# Fitting a nanobody to the helices of IlvY

How do you grip a helical surface where greasy side chains sit among charges and glutamines? A binder has to cover the nonpolar parts while giving the polar groups something in exchange for the water they lose. That is our problem with IlvY, a bacterial DNA-binding transcriptional regulator.

Here is the target, possibly just one domain of the protein: MDLRDLKTFLHLAESRHFGRSARAMHVSPSTLSRQIQRLEEDLGQPLFVRDNRTVTLTEAGEELRVFAQQTLLQYQQLRHTIDQQGRRSLVNYISSAR

And here is our starting nanobody: QVQLVETGGGSVQAGDSLTLSCAASERFYLGFKLGWYRQVPGKEREPVAALNNLVDLTNYADSVEGRFTISRDNAKNTMYLRMSSLKPEDTAVYYCAAIRLSLRPLSYAYWGQGTQVTVSS

A model of the two together, with the target as the first chain:
């Protein structure tokens, strides 16, 4: 289970639409379904209620949604911090070249 | 404390376009889910458009899908709602909202003051 798996899961949980999420992830709907099924097998719990009409989270699915949101947010915050350090380094370089 | 300020409201005719802006006191991409809501007097505030930047997902109410576009400009710390093919039914006070993402599924919402959009037939 990696950040890509979490993003894929979170997109589906938020969109409630396999086709839209599959297009966003550049895969077929059947490939997306297999990715979710593998994640469910890895965690030992279904993440979505099996219903042909809706895409609805189980209790385990809701727990993973919270975890995925927290993890991806922390990753974005890390990316932002690293980018700020890069900008500061560039500014120091430019200043010293004068 | 996040402060949100809407601009761009006004009176237009059916078929016209209008773009709303929402400037924020904090940077949006550092943990906000963003949205636009609207309210007709005597009715409850209803969702119009939402942007979840963590997964690059936009959602729209059925009544506006294909006509409205939510977007943002990180450099200006501003969110937009581009409204095209406006109808008299789109007449409402429009509010921007920002929901601070947290460790919990429920987030706090911050609201702007609202901006009036009036569409004449």
């Amino acid at each position: 289970m990696d950040l890509r798996d979490l993003k894929t899961f979170l997109h589906l949980a938020e969109s409630r639409h396999f086709g839209r999420s599959a297009r966003a992830m550049h895969v077929s709907p059947s490939t997306l379904s297999r990715q979710i099924q593998r994640l469910e097998e890895d965690l030992g719990q279904p993440l979505f209620v099996r219903d042909n009409r809706t895409v609805t989270l189980t209790e385990a699915g809701e727990e993973l949604r919270v975890f995925a949101q927290q993890t991806l947010l922390q990753y974005q915050q890390l990316r932002h911090t690293i980018d700020q350090q890069g900008r500061r380094s560039l500014v120091n370089y430019i200043s010293s070249a004068r | 404390q996040v402060q949100l300020v809407e601009t761009g409201g006004g009176s237009v005719q059916a078929g016209d376009s209008l773009t709303l802006s929402c400037a924020a006191s904090e940077r949006f991409y550092l943990g906000f889910k963003l949205g636009w809501y609207r309210q007709v007097p005597g009715k409850e505030r209803e969702p119009v458009a939402a942007l979840n930047n963590l997964v690059d997902l936009t959602n729209y109410a059925d009544s506006v899908e294909g006509r409205f576009t939510i977007s943002r400009d990180n450099a200006k710390n501003t969110m937009y709602l581009r409204m095209s093919s406006l109808k008299p039914e789109d007449t409402a006070v429009y509010y921007c909202a920002a929901i601070r993402l947290s460790l919990r599924p429920l987030s706090y919402a911050y609201w702007g003051q609202g901006t009036q959009v009036t569409v004449s037939s």

Numbering runs sequentially along each chain rather than by an antibody scheme, and every mutation is in the binder. All the structures and effects we discuss are computed predictions, and none is measured.

## Round 1

We begin with F32->Y/S102->G/L103->V. In CDR1, F32 has no stable contact. In CDR3, S102 grazes target Q69 and L103 rests against target Q70.

What this trio does, basically, is boost predicted binding, so we keep it. Y32 still has no partner and V103 only brushes the target, but the G102 backbone hydrogen-bonds to target Q69 and Q70. Binder R104 also gains a salt bridge to target E63. Glycine may let the loop settle closer, though three simultaneous mutations share the credit.

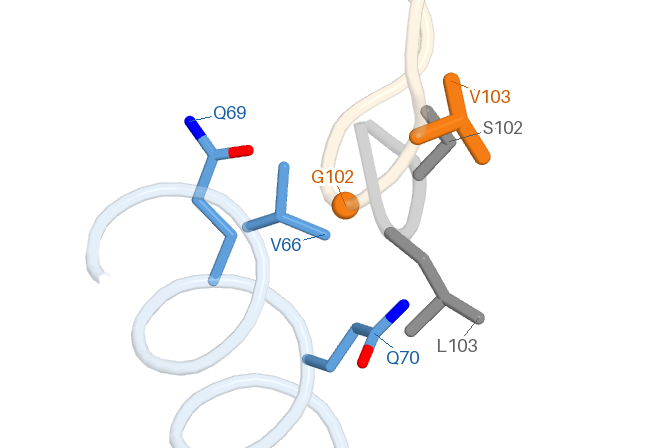
L103->V and S102->G near target V66, Q69 and Q70, with the old binder laid onto the new pose; old side chains are gray, new ones orange and target residues blue. The close-ups each come from a single predicted structure, whose polar contacts are dashed; some don't hold up in repeat predictions, and the text doesn't count them.

## Round 2

Next is V55->I in CDR2, where valine lies against target K7, L10 and H11.

Computationally, this binder compares favorably with the best design so far, and replaces it. Isoleucine touches target K7, L10 and E14, while binder L54 lets go of L10. The extra carbon probably fills out the space over the target's leucine and the nonpolar stems of its charged neighbors.

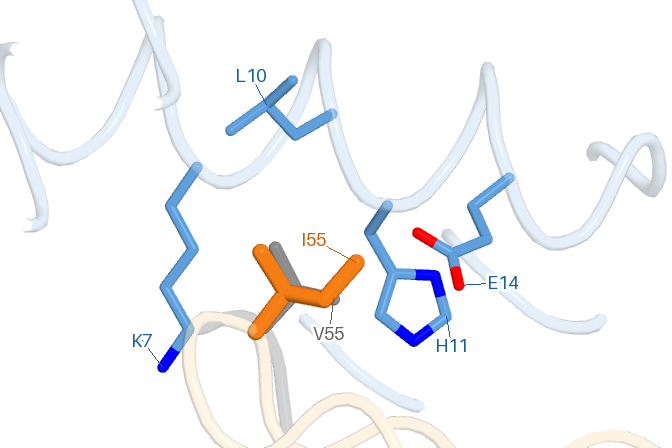
V55->I beside target K7, L10, H11 and E14.

## Round 3

Now consider G31->R/I99->E. G31 in CDR1 skims target L73, and I99 in CDR3 has no lasting contact.

With these mutations, the binder's hold is predicted to tighten, and both go forward. Yet R31 only skims L73 too, E99 finds no partner, and binder L54 loses target Q69. The contacts don't explain the gain.

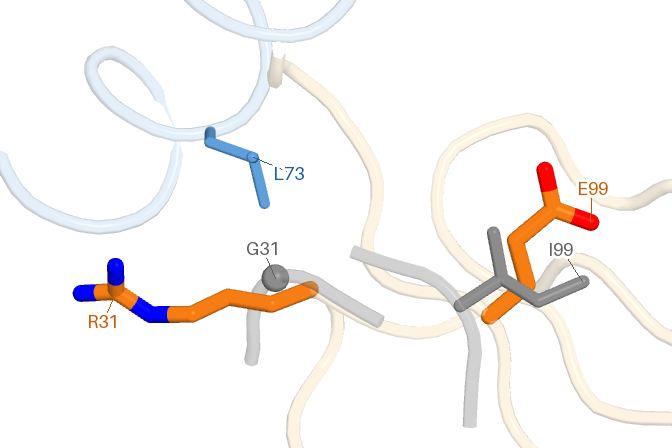
G31->R and I99->E, with target L73.

## Round 4

We try L54->F/R104->Q. L54 in CDR2 covers target L72 and L73, while R104 pairs with target E63 and leans on V66.

What this pair does is sharply reduce predicted binding, and we discard it. The complex cannot be placed reliably, so we have no new contacts to read. The ring may be too bulky, or the missing positive charge may be to blame.

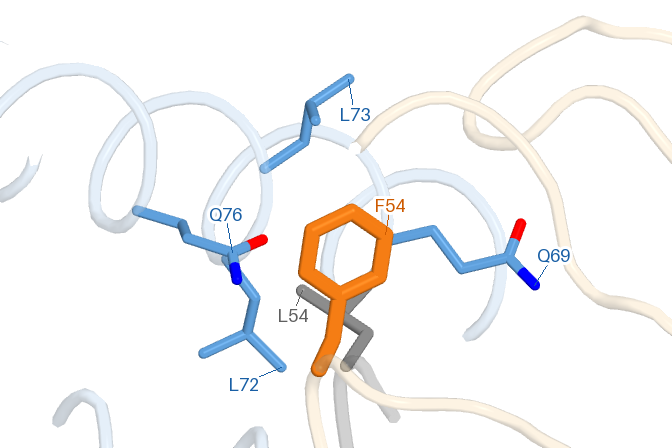
L54->F with target Q69, L72, L73 and Q76.

## Round 5

P105->A changes a CDR3 proline that makes no consistent contact with the target.

Computationally, this binder does about as well as the best design so far, which we retain. Alanine makes no contact either, and the loop apparently manages without proline's rigidity.

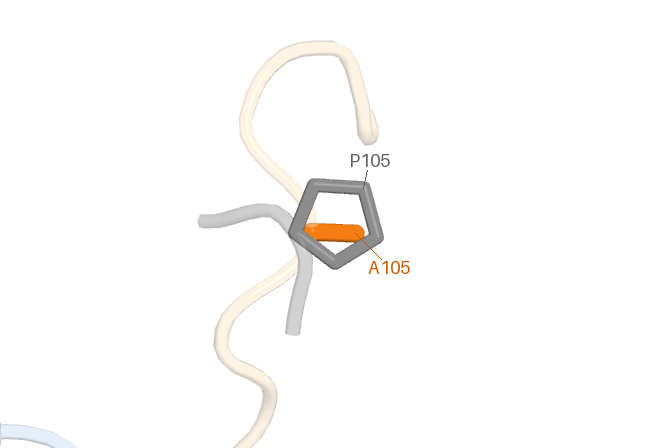
P105->A, with no target residue close enough to draw.

## Round 6

Here we have L54->Q/D56->S/L101->I. L54 sits on target L72 and L73, D56 in CDR2 forms a salt bridge with target K7, and L101 in CDR3 meets target Q69.

With all three present, the predicted hold loosens greatly, so none stays. Q54 hydrogen-bonds to the backbone of target Q69 and keeps L72, but loses L73. S56 has no partner, while I101 still meets Q69. One hydrogen bond seems poor payment for a salt bridge and part of a hydrophobic patch.

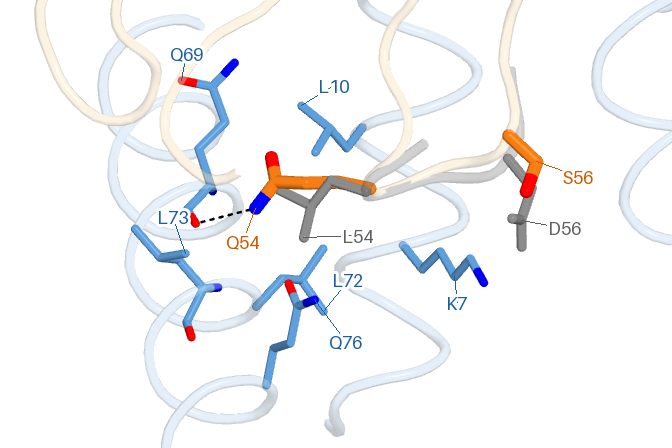
L54->Q and D56->S with target K7, L10, Q69, L72, L73 and Q76.

## Round 7

Take N59->Q/L101->D. N59 in CDR2 hydrogen-bonds to target R20, and L101 lies along target Q69.

Basically, this reduces predicted binding, and we leave it behind. Q59 bonds to the backbone of target E14 instead, D101 loses contact, and the pose shifts. CDR1 picks up contacts with target Q69, Q76 and H80, but CDR2 loses a side-chain hydrogen bond to E14 and its grip on K7. The new arrangement probably gives up more than it gains.

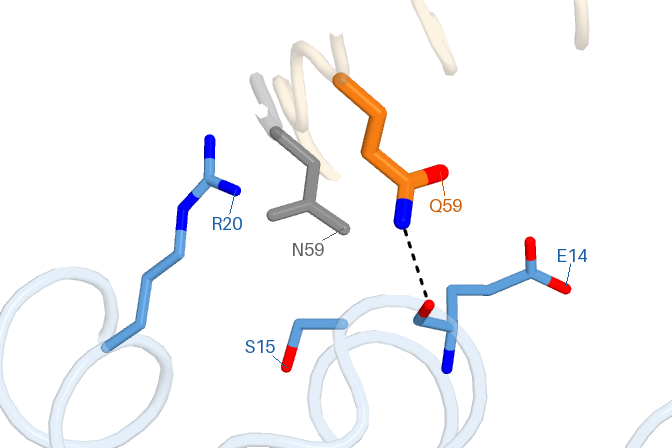
N59->Q near target E14, S15 and R20.

## Round 8

I55->Q/L57->V changes two CDR2 neighbors. I55 spans target K7, L10, H11 and E14, and L57 covers target H11, E14 and S15.

Computationally, this binder falls far below the best design so far and is dropped. Q55 keeps only L10, and V57 only H11. Binder D56 loses its salt bridge, although the backbone of binder Y60 now bonds to target R20. A polar residue and a shorter one likely leave this helix poorly covered.

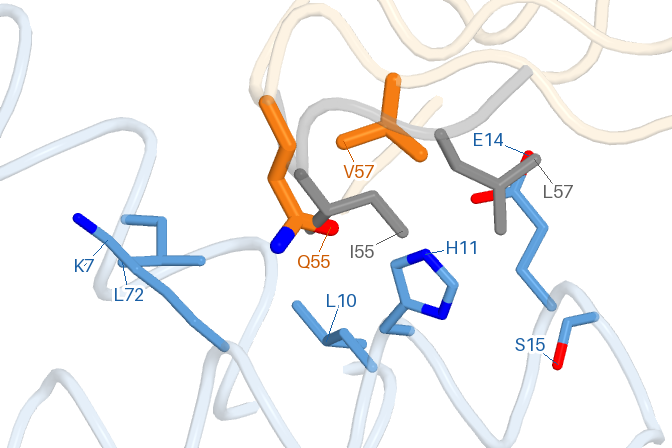
I55->Q and L57->V with target K7, L10, H11, E14, S15 and L72.

## Round 9

In CDR3 we make L101->S/L106->M. L101 touches target Q69, and L106 touches target E62 and R65.

The hold is predicted to loosen, so we keep both leucines. S101 hydrogen-bonds to Q69, but M106 has no partner and binder G102 loses both backbone bonds. Among other shifts, binder K33 comes near the like-charged target R65. That repulsion and the lost bonds may outweigh the serine's contribution.

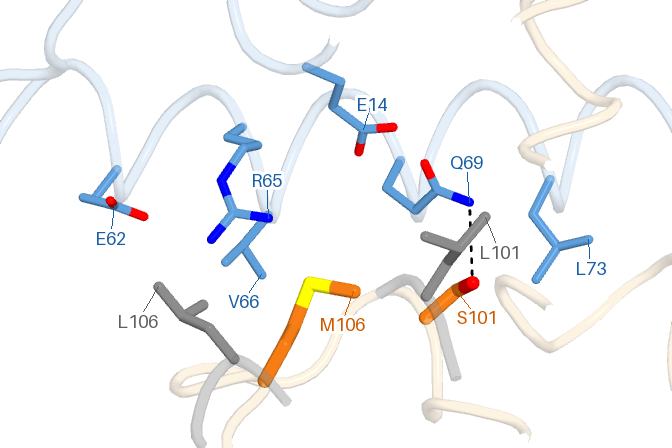
L101->S and L106->M with target E14, E62, R65, V66, Q69 and L73.

## Round 10

Now comes R31->Q/L106->F. R31 brushes target L73, and L106 rests against target E62 and R65.

What this does is leave predicted binding about where it was, and we don't adopt it. Q31 brushes L73 just as lightly, while F106 has no regular contact. That suggests neither position bears much load.

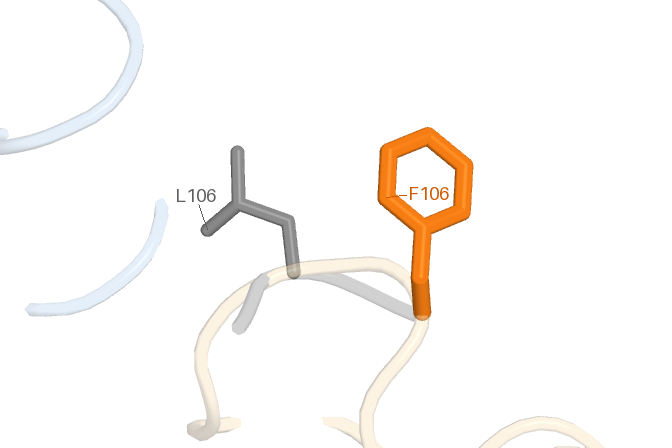
L106->F, with the old binder laid onto the new pose and no target residue near enough to draw.

## Round 11

In CDR2 we try N52->V/L57->F. N52 hydrogen-bonds to target E14, and L57 lies over target H11, E14 and S15.

In the computation, this binder beats the best design so far and takes its place. V52 makes a packing contact with E14, and F57 covers the same three residues as leucine. A broad ring may fit there more snugly, and E14 still has binder K33 as a charged partner. We can't separate the two mutations' effects.

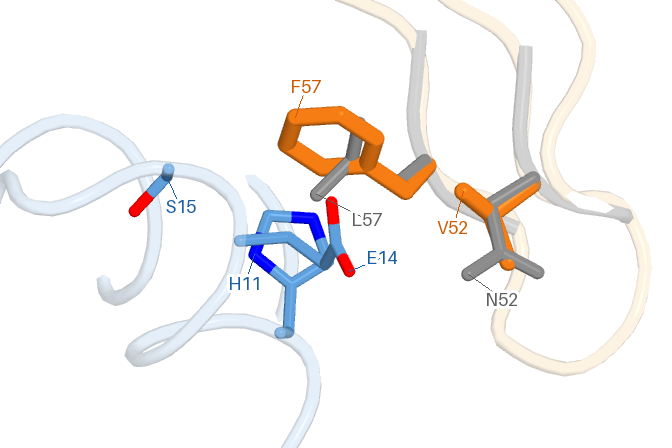
L57->F and N52->V against target H11, E14 and S15.

## Round 12

A109->V changes a CDR3 alanine with no persistent target contact.

With valine present, the predicted hold stays about the same, and we keep alanine. Valine has no partner either, so it is presumably outside the interface. Binder R104 gains contact with target V66, without evident benefit.

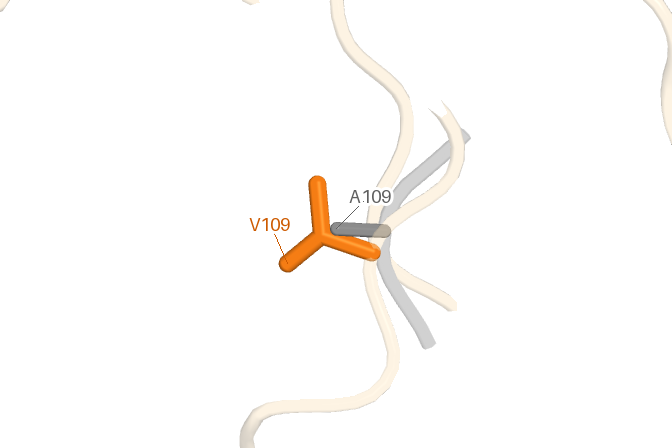
A109->V, with no target residue within drawing range.

## Round 13

Consider N59->K/G102->L/R104->I. N59 bonds to target R20, the G102 backbone bonds to target Q69 and Q70, and R104 pairs with target E63.

These mutations cut predicted binding heavily, and we reject them. K59 and I104 have no partners, and L102 touches Q69 while binder L101 loses it. Removing three polar anchors at once is the likely cost, and lysine is an unpromising neighbor for arginine.

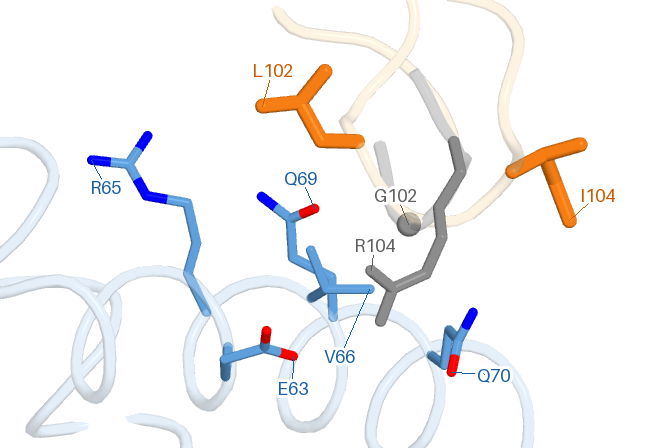
G102->L and R104->I with target E63, R65, V66, Q69 and Q70.

## Round 14

L54->M on its own replaces the leucine covering target L72 and L73.

Computationally, this binder compares unfavorably with the best design so far, so leucine stays. Methionine keeps both contacts and adds target Q69, so the contacts alone don't explain the loss. Perhaps leucine's compact, branched shape fits better than a flexible chain.

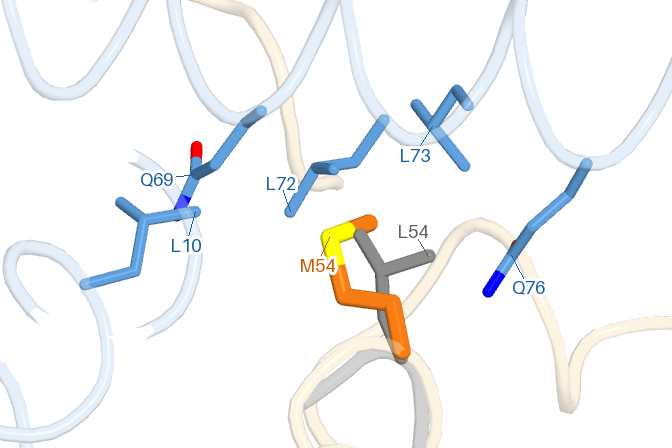
L54->M with target L10, Q69, L72, L73 and Q76.

## Round 15

Next is R31->I/D56->W/F57->Y. R31 grazes target L73, D56 pairs with target K7, and F57 covers target H11, E14 and S15.

The hold is predicted to loosen drastically, and we set all three aside. No trustworthy binding arrangement emerges. Replacing the salt-bridging aspartate with bulky tryptophan is a plausible cause, but the other two mutations could contribute.

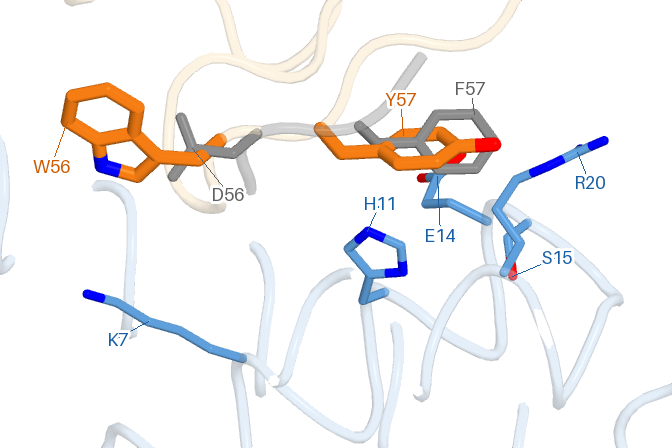
F57->Y and D56->W with target K7, H11, E14, S15 and R20.

## Round 16

We turn to L30->D/D56->N/G102->Y. L30 in CDR1 leans on target Q76, D56 pairs with target K7, and G102 bonds to target Q69 and Q70.

What this does is greatly reduce predicted binding, so it goes no further. D30 and N56 barely reach the target, and Y102 lies against target R65 without the backbone bonds. Asparagine resembles aspartate but lacks its charge, so we have probably lost anchors on two helices.

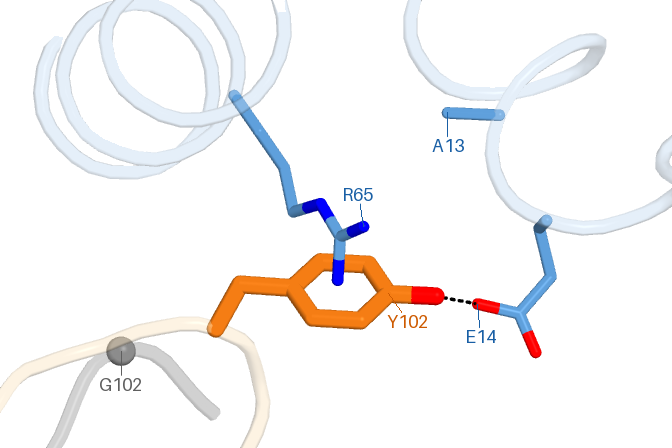
G102->Y with target A13, E14 and R65, the old binder laid onto the new pose.

## Round 17

G102->R alone changes the glycine whose backbone bonds to target Q69 and Q70.

Computationally, this binder falls far short of the best design so far, and glycine stays. R102 finds no partner, binder L101 loses target Q69, and binder R104 loses target E63. A large side chain here seems to unseat the surrounding loop, which fits the leucine and tyrosine variants too.

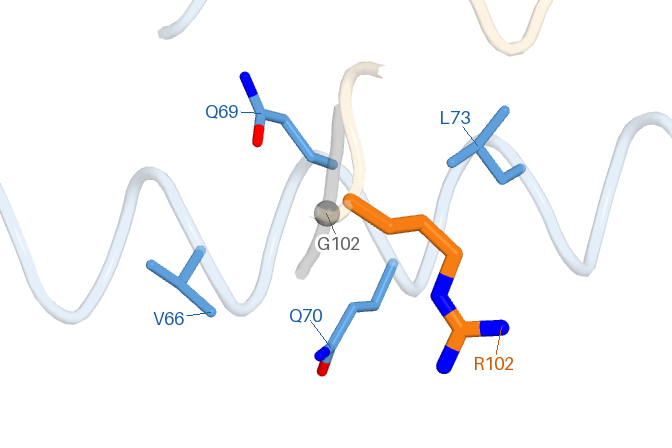
G102->R near target V66, Q69, Q70 and L73.

## What IlvY asks of a binder

The best design overall comes from round 11 and includes the mutations of rounds 1, 2 and 3. Its interface is confidently modelled, and it is predicted to bind far better than our starting point.

Here is its sequence: QVQLVETGGGSVQAGDSLTLSCAASERFYLRYKLGWYRQVPGKEREPVAALVNLIDFTNYADSVEGRFTISRDNAKNTMYLRMSSLKPEDTAVYYCAAERLGVRPLSYAYWGQGTQVTVSS

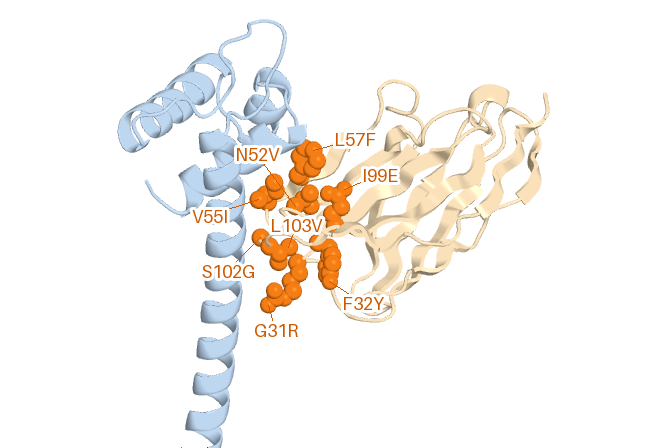
The final complex, target pale blue and binder pale orange, with side chains that differ from the start as orange spheres.

The predictions favor nonpolar coverage from CDR2: isoleucine at 55 over target K7, L10 and E14, and leucine at 54 over target L72 and L73. They also favor phenylalanine at 57, over target H11, E14 and S15, together with valine at 52.

Around that core they favor matched polar partners: binder K33 with target E14, D56 with target K7, N59 with target R20, and R104 with target E63. Here the evidence comes from contacts and combined mutations. In CDR3 they favor leucine at 101 and glycine at 102, whose backbone reaches target Q69 and Q70. Binder positions 31, 105, 106 and 109 look more forgiving.

What they warn against is bulk at 102, polar replacements for the leucines at 54 and 101 or the isoleucine at 55, and giving up the charges at 56 and 104.